# An antibody Fv against methionine–tRNA ligase

A protein surface that mixes short aliphatic side chains, exposed backbone and charges of both signs poses an awkward problem: a binder must cover the nonpolar parts without burying polar groups unpartnered. The site studied here, on methionine–tRNA ligase, was of this kind. All structures and binding outcomes below came from computational prediction, and none was measured.

Target sequence, possibly a single domain of the enzyme: MSNAIDFDDFLKVDVRTGVITRAEPYPEARKPAIKLWVDFGGDLGVKKSSAQITTHYTPEALIGTQVMAVVNFPPRQIGKFMSEVLVLGFPDADGEVVLARPDMTVPIGGRLH

Starting Fv: VH: QVQLQQSRAELARPGASVKMSCKASGYTFTIYLMQWVKQRPGQALEWIGYIVPNAGGTKNNQKFKDKATLTADKSSSTAYMQLSSLTSDDSAVYYCARQVKGFDYWGQGTTLTVSS VL: DIVLTQSPAILSVTPGDSVSLSCRASQSIDDDLHWYQQRSHESPRLLITYTSKLASGIPSRFSGNGSGTDFTLNINSVETEDFGMYFCQQDYNGRYTFGGGTKLEIK

Numbering runs sequentially along each chain, not by an antibody scheme. Binder residues are labelled heavy or light, and all others belong to the target.

In the starting model, the heavy chain covered target Val19, Thr21, Gly64 and Ile108 and reached Asp39 and Glu60. The light chain gathered around target Arg22. Each trial was built on the current lead, initially this design, and compared with it.

## The heavy-chain loops and the light-chain rim

Trial 1 made heavy Ile31→Lys + heavy Ala55→Ser + light Asp91→Glu. Heavy Ile31 had grazed target Ala61, Ile63 and Gly64, heavy Ala55 had a backbone hydrogen bond to Thr105, and light Asp91 had no stable contact. Predicted binding went up, and all three mutations were carried forward.

Heavy Ser55 kept the backbone bond, light Glu91 brushed Thr21 and Arg22, and heavy Lys31 held no steady contact. Heavy Tyr32 gained a hydrogen bond to Glu60, and heavy Val52 settled against Gly64. The benefit may have come from this reseating of neighbours, but no single mutation could be credited.

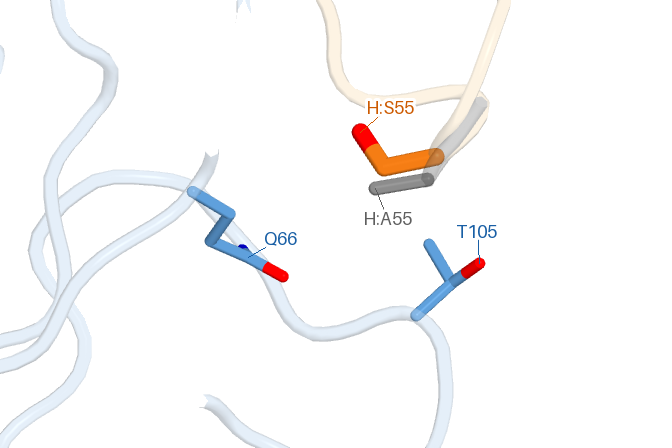
Heavy Ala55→Ser near target Gln66 and Thr105, with the old side chain gray, the new one orange and target residues blue. Dashes in these pictures mark polar contacts in a single prediction; the text counts only contacts that most of the models share.

Trial 2 made heavy Tyr32→Ile + light Tyr50→Trp + light Asn93→Tyr. Heavy Tyr32 had lain against target Glu60 and Ile63, hydrogen-bonding to the former and pairing backbones with the latter. Light Tyr50 had rested on Arg22, and light Asn93 had skimmed Gly45 and Val46. Modelled engagement of the target waned sharply, and the lead stood.

The variant could not be placed reliably, so there were no contacts to interpret. Larger rings at both light-chain positions may have crowded the rim.

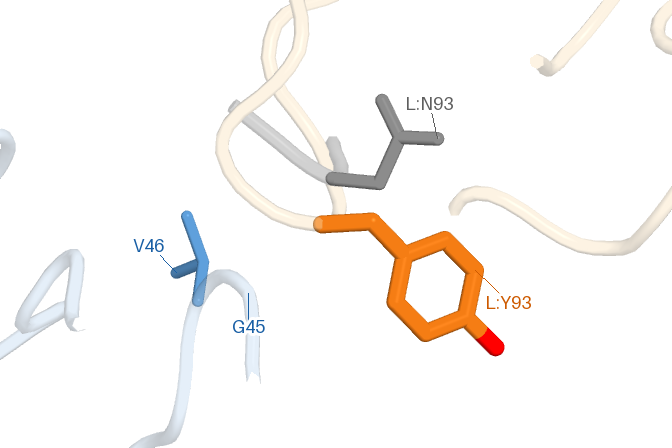
Light Asn93→Tyr beside target Gly45 and Val46.

Trial 3 made heavy Tyr32→His + heavy Val52→Ala + light Gly94→Pro. Heavy Tyr32 had engaged target Glu60 and Ile63, heavy Val52 had covered Val19 and Gly64, and light Gly94 had lain just within reach of Asp39 and Val46. The prediction was that this set strongly disfavored complex formation, and it was dropped.

Again no trustworthy pose emerged. Proline restricts a backbone that glycine leaves flexible and might have distorted the light-chain loop, though its effect was not isolated.

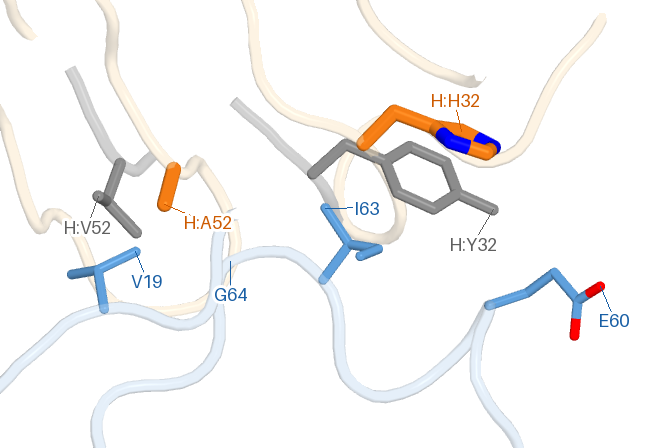
Heavy Tyr32→His + heavy Val52→Ala with target Val19, Glu60, Ile63 and Gly64.

## Around target Asp39 and Thr21

Trial 4 made heavy Lys59→Arg + light Asp32→Thr + light Tyr92→Arg. Heavy Lys59 had formed a salt bridge with target Asp39, and light Asp32 with Arg22, while light Tyr92 had only brushed Val46. Computed binding was on par with that of the current lead, which was retained.

Heavy Arg59 preserved the bridge and extended to Gly41, and heavy Tyr50 gained contact with Val19. Light Thr32 merely grazed Arg22, light Arg92 found no partner, and light Asp30 lost its bridge to Lys48. Either basic residue seemed to suit Asp39, and the lost light-chain ion pairs were apparently dispensable or offset.

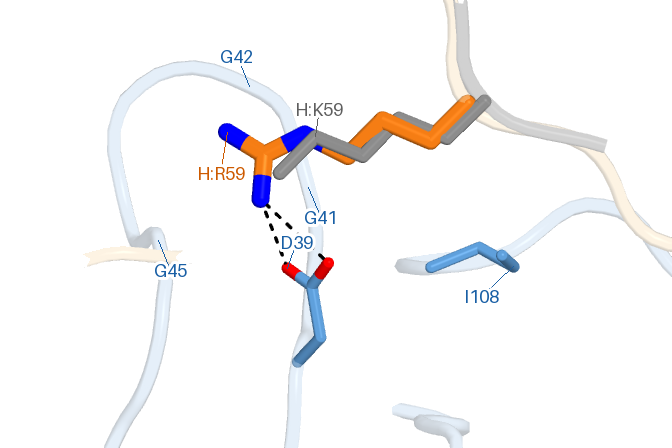
Heavy Lys59→Arg near target Asp39, Gly41 and Ile108.

Trial 5 made heavy Leu33→Ala + heavy Val52→Lys. Heavy Leu33 had sat against target Thr21 and Gly64, and heavy Val52 against Val19 and Gly64. Predicted affinity was far lower, and the lead was unchanged.

The binding mode became uncertain. Alanine probably left a gap, while lysine brought a long, charged chain to a largely nonpolar patch, where shedding its water would be costly.

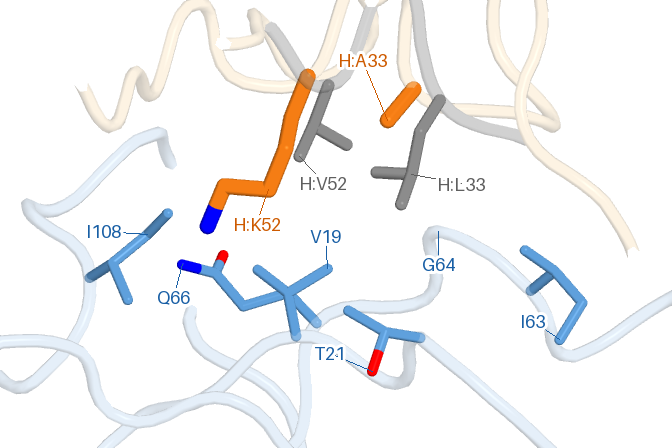
Heavy Val52→Lys + heavy Leu33→Ala, laid onto the earlier design's pose, with target Val19, Thr21 and Gly64.

Trial 6 made heavy Leu33→Phe + heavy Tyr50→Asn + heavy Ser55→Lys. Heavy Leu33 had covered target Thr21 and Gly64, heavy Tyr50 had hydrogen-bonded to Asp39 while leaning on Ile108, and the heavy Ser55 backbone had bonded to Thr105. Predicted binding fell far below that of the current lead, which stayed.

No dependable complex was obtained. Asparagine was probably too short to span Asp39 and Ile108 as tyrosine had, and phenylalanine may have fitted the leucine's space poorly.

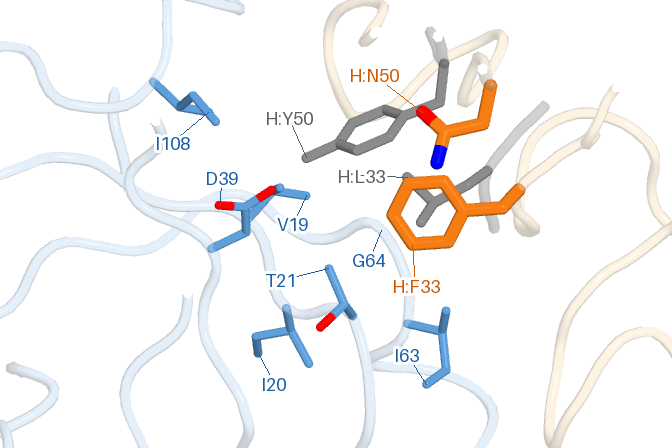
Heavy Leu33→Phe + heavy Tyr50→Asn with target Val19, Thr21, Asp39, Gly64 and Ile108.

## Heavy CDR1, heavy CDR2 and their light-chain neighbours

Trial 7 made heavy Tyr32→Gly + heavy Asn54→Asp + light Asp32→Phe. Heavy Tyr32 had contacted target Glu60 and Ile63, heavy Asn54 had no regular partner, and light Asp32 had paired with Arg22. Modelled engagement intensified, and this variant became the current lead.

Heavy Gly32 gave up the side-chain contacts but kept the backbone bond to Ile63. Heavy Asp54 formed a salt bridge with Arg101, and light Phe32 lay against Arg22 and Trp37. Heavy Ser55 also hydrogen-bonded to Gln66 and heavy Tyr50 reached Val19, although light Asp30 lost Lys48. The new ion pair and the ring, whose face suits both arginine and tryptophan, plausibly outweighed the losses; their shares were unknown.

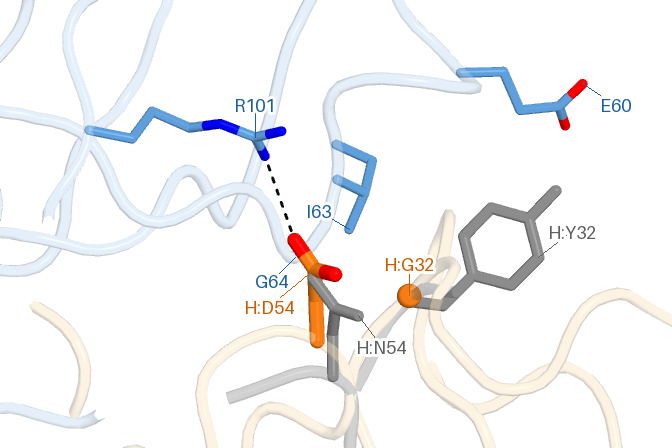
Heavy Tyr32→Gly + heavy Asn54→Asp with target Glu60, Ile63, Gly64 and Arg101.

Trial 8 made heavy Ser55→Tyr + heavy Gly57→Leu + light Asn93→Leu. Heavy Ser55 had hydrogen-bonded to target Gln66 and Thr105, and heavy Gly57 had lightly touched those residues, Val106 and Ile108. Light Asn93 by now met Gly45 and bonded to the Val46 backbone. The mutations were predicted to disfavor complex formation and were not kept.

Heavy Tyr55 and heavy Leu57 both pressed against Gln66 and Thr105, and the tyrosine bonded to Arg101. However, the hydrogen bonds to Gln66 and Val46 disappeared, and heavy Leu33, Tyr50 and Lys59 lost packing against Thr21, Val19 and Asp39, respectively. Bulk at the edge may have levered the centre away.

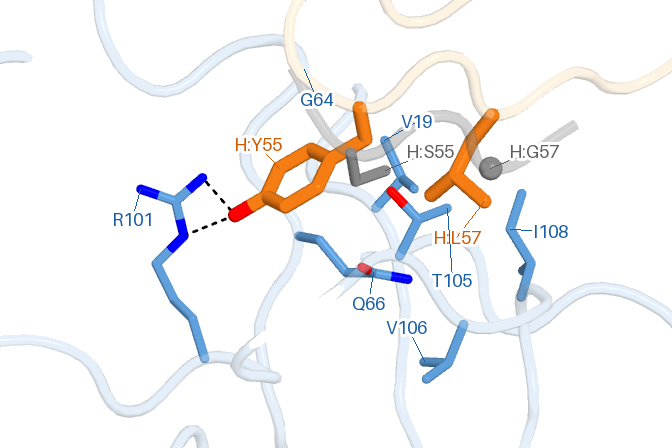
Heavy Ser55→Tyr + heavy Gly57→Leu near target Gln66, Arg101, Thr105 and Ile108.

Trial 9 made heavy Leu33→Arg + light Glu91→Val. Heavy Leu33 had rested on target Thr21, which light Glu91 only grazed. Computed binding was much worse than that of the current lead, so both were discarded.

The complex could not be modelled with confidence. Alanine, phenylalanine and arginine at heavy 33 had now all accompanied this result, suggesting a need for a medium aliphatic side chain, though none was tested alone.

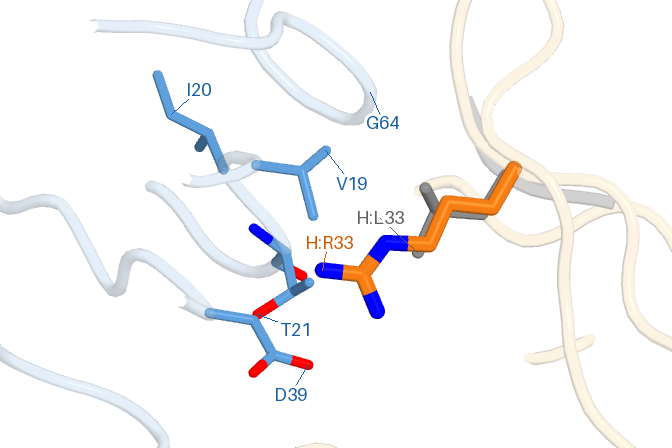
Heavy Leu33→Arg, laid onto the earlier design's pose, with target Val19, Thr21, Asp39 and Gly64.

## The Arg22 flank and the heavy CDR2 turn

Trial 10 made heavy Gly56→Ser + light Tyr50→Leu. Heavy Gly56 had skimmed target Thr105, and light Tyr50 had lain against Arg22. Predicted affinity was lower, and the lead held.

Both replacements kept those contacts, and light Lys53 even moved away from the like charge of Arg22, so the contacts did not explain the decline. Leucine may be a poorer partner for a guanidinium group than tyrosine is, or the turn may have needed glycine's flexibility.

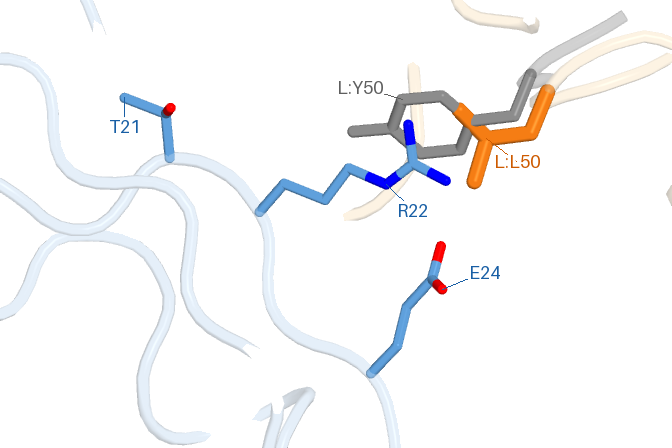
Light Tyr50→Leu beside target Thr21, Arg22 and Glu24.

Trial 11 made heavy Gly56→Gln + light Phe32→Leu + light Gly94→Ser. The glycines had made only glancing contact, heavy Gly56 with target Thr105 and light Gly94 with Asp39 and Val46. Light Phe32 had spanned Arg22 and Trp37. Modelled binding went down, and the variant was set aside.

Heavy Gln56 and light Ser94 made fuller contact with Thr105 and Asp39, respectively, but light Leu32 reached only Arg22. Losing Trp37 was a plausible cost, as was again replacing the glycine in the turn.

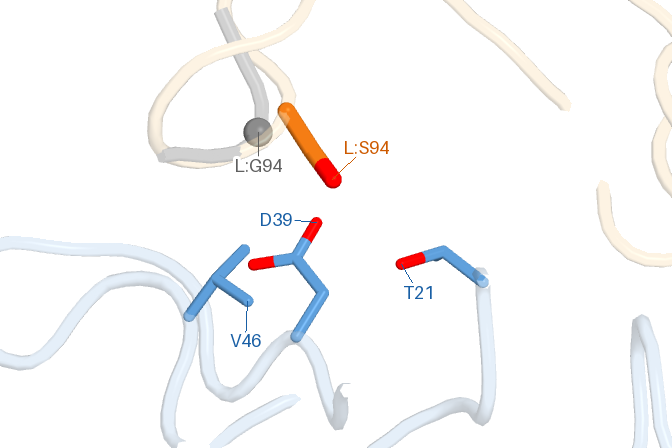
Light Gly94→Ser near target Thr21, Asp39 and Val46.

Trial 12 made heavy Asp54→Glu + light Asp31→Asn + light Tyr50→Met. Heavy Asp54 had formed a salt bridge with target Arg101, and light Asp31 with Arg22, against which light Tyr50 also lay. Predicted engagement weakened greatly, leaving the lead in place.

Heavy Glu54 kept its bridge and light Met50 still met Arg22, but light Asn31 lost contact. Light Phe32 slipped off Arg22, and light Asn93 lost its bond to Val46. Heavy Gln99 gained a bond to the Thr21 backbone and heavy Lys101 a bridge to Glu60, evidently without compensating. The likeliest cause was the loosened hold on Arg22.

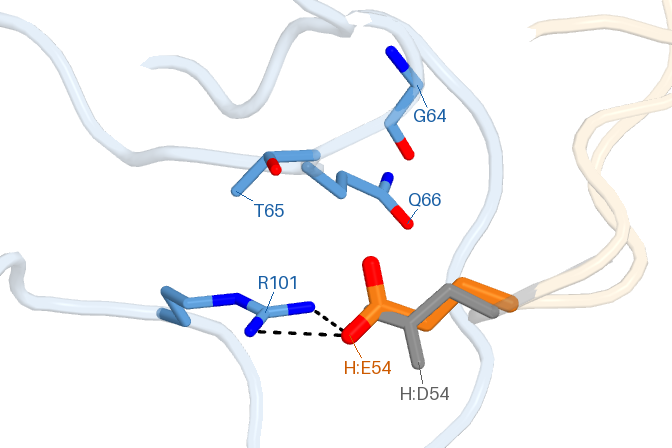
Heavy Asp54→Glu with target Gln66 and Arg101.

## The Val19, Gly64 and Ile108 patch and its borders

Trial 13 made heavy Val52→Asn + light Phe32→Glu + light Lys53→Ile. Heavy Val52 had covered target Val19 and Gly64, and light Phe32 had covered Arg22 and Trp37. Light Lys53 had paired with Glu24 while lying close to Arg22. These changes were expected to disfavor complex formation strongly, and none was adopted.

Heavy Asn52 stayed against Val19 and bonded to the Gly64 backbone, but heavy Ser55 lost Gln66. Light Glu32 bridged to Arg22 without reaching Trp37, and light Ile53 found no partner. The new polar contacts probably failed to repay their desolvation and the interactions surrendered.

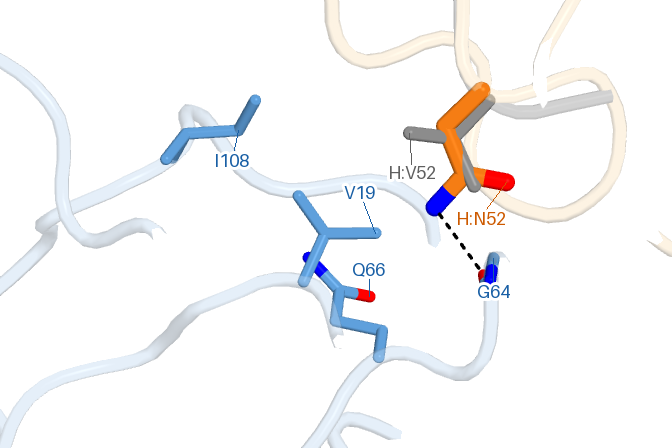
Heavy Val52→Asn among target Val19, Gly64, Gln66 and Ile108.

Trial 14 made heavy Val52→Ala + heavy Gly57→Ala. Heavy Val52 had sat on target Val19 and Gly64, while heavy Gly57 had brushed Gln66, Thr105, Val106 and Ile108. Computed binding was better than that of the current lead, which this variant replaced.

Heavy Ala52 retained the valine's partners, and the heavy Ala57 methyl group met Ile108. Heavy Lys31 came against Ala61 and heavy Gln99 bonded to the Thr21 backbone, although heavy Tyr50 left Val19. Small side chains may have let the loop seat more closely. Heavy Val52→Ala had also appeared in trial 3, so that result probably reflected its companions or the earlier background.

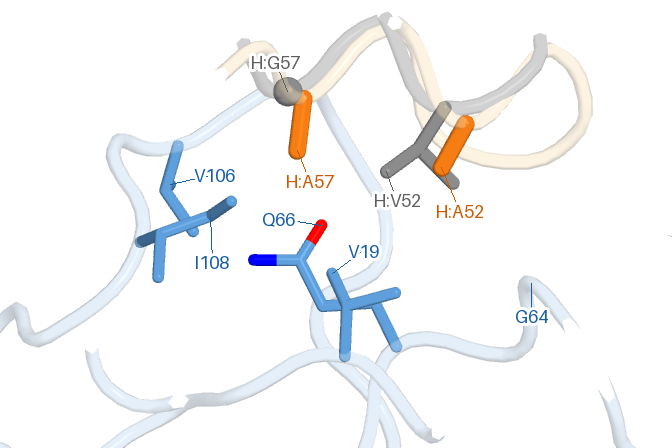
Heavy Gly57→Ala + heavy Val52→Ala with target Val19, Gly64, Gln66 and Ile108.

Trial 15 made heavy Leu33→Ile + heavy Tyr50→Thr. Heavy Leu33 had contacted target Thr21 and Gly64, and heavy Tyr50 had linked Asp39 and Ile108. Predicted affinity was lower, and the lead was kept.

Heavy Ile33 held the leucine's contacts and added Ile63, whereas heavy Thr50 made no lasting contact. Heavy Lys59 lost packing against Asp39, and the bonds from heavy Gln99 and light Asn93 to the target backbone vanished. Removing the tyrosine seemed the more likely cause.

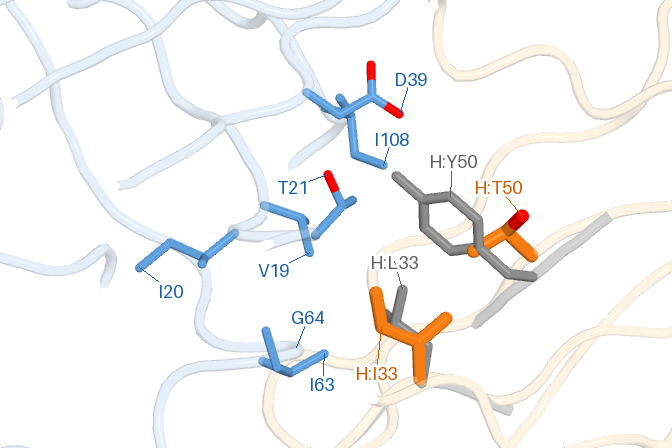
Heavy Leu33→Ile + heavy Tyr50→Thr with target Thr21, Asp39, Ile63, Gly64 and Ile108.

Trial 16 made heavy Lys31→Phe + heavy Ala52→Met + light Tyr50→Ile. Heavy Lys31 had touched target Ala61, heavy Ala52 had met Val19 and Gly64, and light Tyr50 had rested on Arg22. Modelled binding dropped steeply, and the lead stood.

Every replacement kept its predecessor's partners, and heavy Met52 spread to Gln66 and Ile108. Yet heavy Leu33 lost Thr21, and the hydrogen bonds from heavy Tyr50 to Asp39 and heavy Ser55 to Gln66 broke. Methionine probably acted as a wedge, gaining contact at its neighbours' expense, and losing the light-chain tyrosine may have added to the cost.

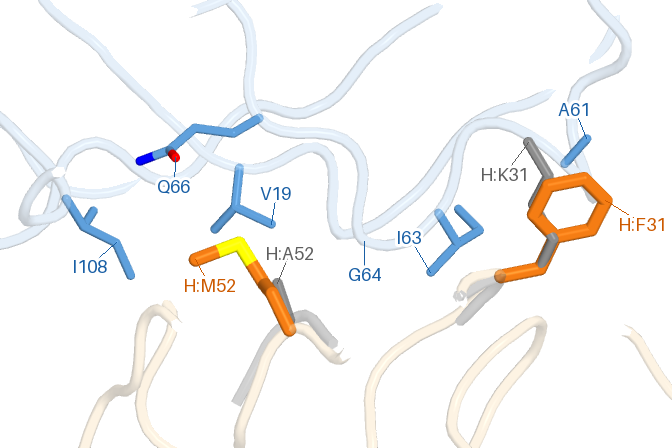
Heavy Ala52→Met + heavy Lys31→Phe with target Val19, Ala61, Gly64, Gln66 and Ile108.

Trial 17 made heavy Gly32→Tyr + heavy Asp54→Gly + heavy Ser55→Thr. Heavy Gly32 had paired backbones with target Ile63, heavy Asp54 had bridged to Arg101, and heavy Ser55 had bonded to Gln66 and Thr105. Predicted engagement waned, and the mutations were not carried forward.

Heavy Tyr32 kept the backbone bond and regained contact with Glu60. Heavy Thr55 kept the serine's hydrogen bonds but not its packing against Gln66. Heavy Gly54 lost Arg101, while heavy Lys31 left Ala61 and heavy Ala52 left Val19. The missing salt bridge was a likely contributor.

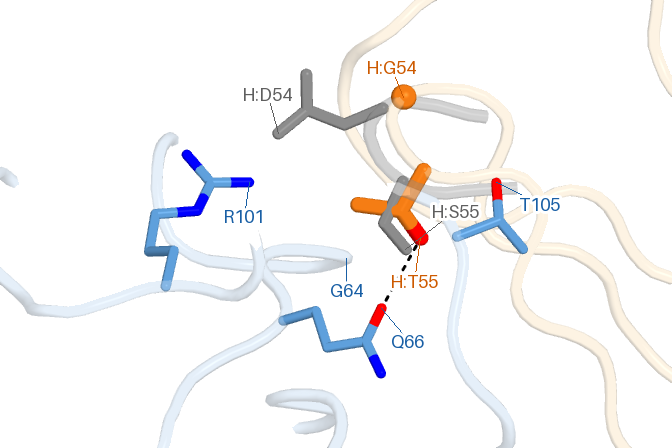
Heavy Ser55→Thr + heavy Asp54→Gly near target Gln66, Arg101 and Thr105.

## The interface as a whole

The best design was the lead from trial 14: VH: QVQLQQSRAELARPGASVKMSCKASGYTFTKGLMQWVKQRPGQALEWIGYIAPDSGATKNNQKFKDKATLTADKSSSTAYMQLSSLTSDDSAVYYCARQVKGFDYWGQGTTLTVSS VL: DIVLTQSPAILSVTPGDSVSLSCRASQSIDDFLHWYQQRSHESPRLLITYTSKLASGIPSRFSGNGSGTDFTLNINSVETEDFGMYFCQQEYNGRYTFGGGTKLEIK

It carried heavy Ile31→Lys + Tyr32→Gly + Val52→Ala + Asn54→Asp + Ala55→Ser + Gly57→Ala, together with light Asp32→Phe + Asp91→Glu. It was predicted to bind far better than the starting Fv, with a confidently modelled interface.

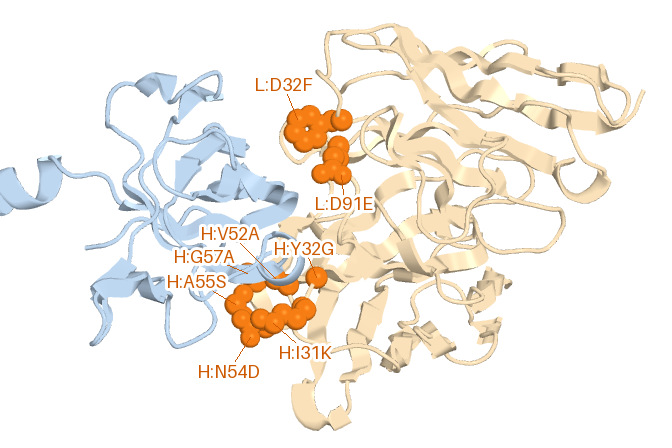
The whole final complex, with the target pale blue, the binder pale orange and side chains that differ from the start as orange spheres.

Because mutations came in groups, the preferences at individual positions remained inferences. At the centre, the predictions favored a close, nonpolar fit: leucine at heavy 33 against target Thr21 and Gly64, and alanines at heavy 52 and 57 against Val19, Gly64 and Ile108. Target Asp39 was well served by heavy Tyr50 and a basic residue at heavy 59. Along the edge, the predictions favored an acid at heavy 54 for Arg101 and a small hydroxyl side chain at heavy 55 for Gln66. Heavy 32 needed no side chain to bond to the Ile63 backbone, while heavy Gln99 and light Asn93 satisfied the backbones of Thr21 and Val46.

Around target Arg22, the favored arrangement was light Asp31 for charge, light Tyr50 for an aromatic face, and light Phe32, which also reached Trp37. The predictions argued against charge or added bulk at heavy 33 and 52, large residues at heavy 55 and 57, and replacing heavy Gly56 or the tyrosine at position 50 of either chain.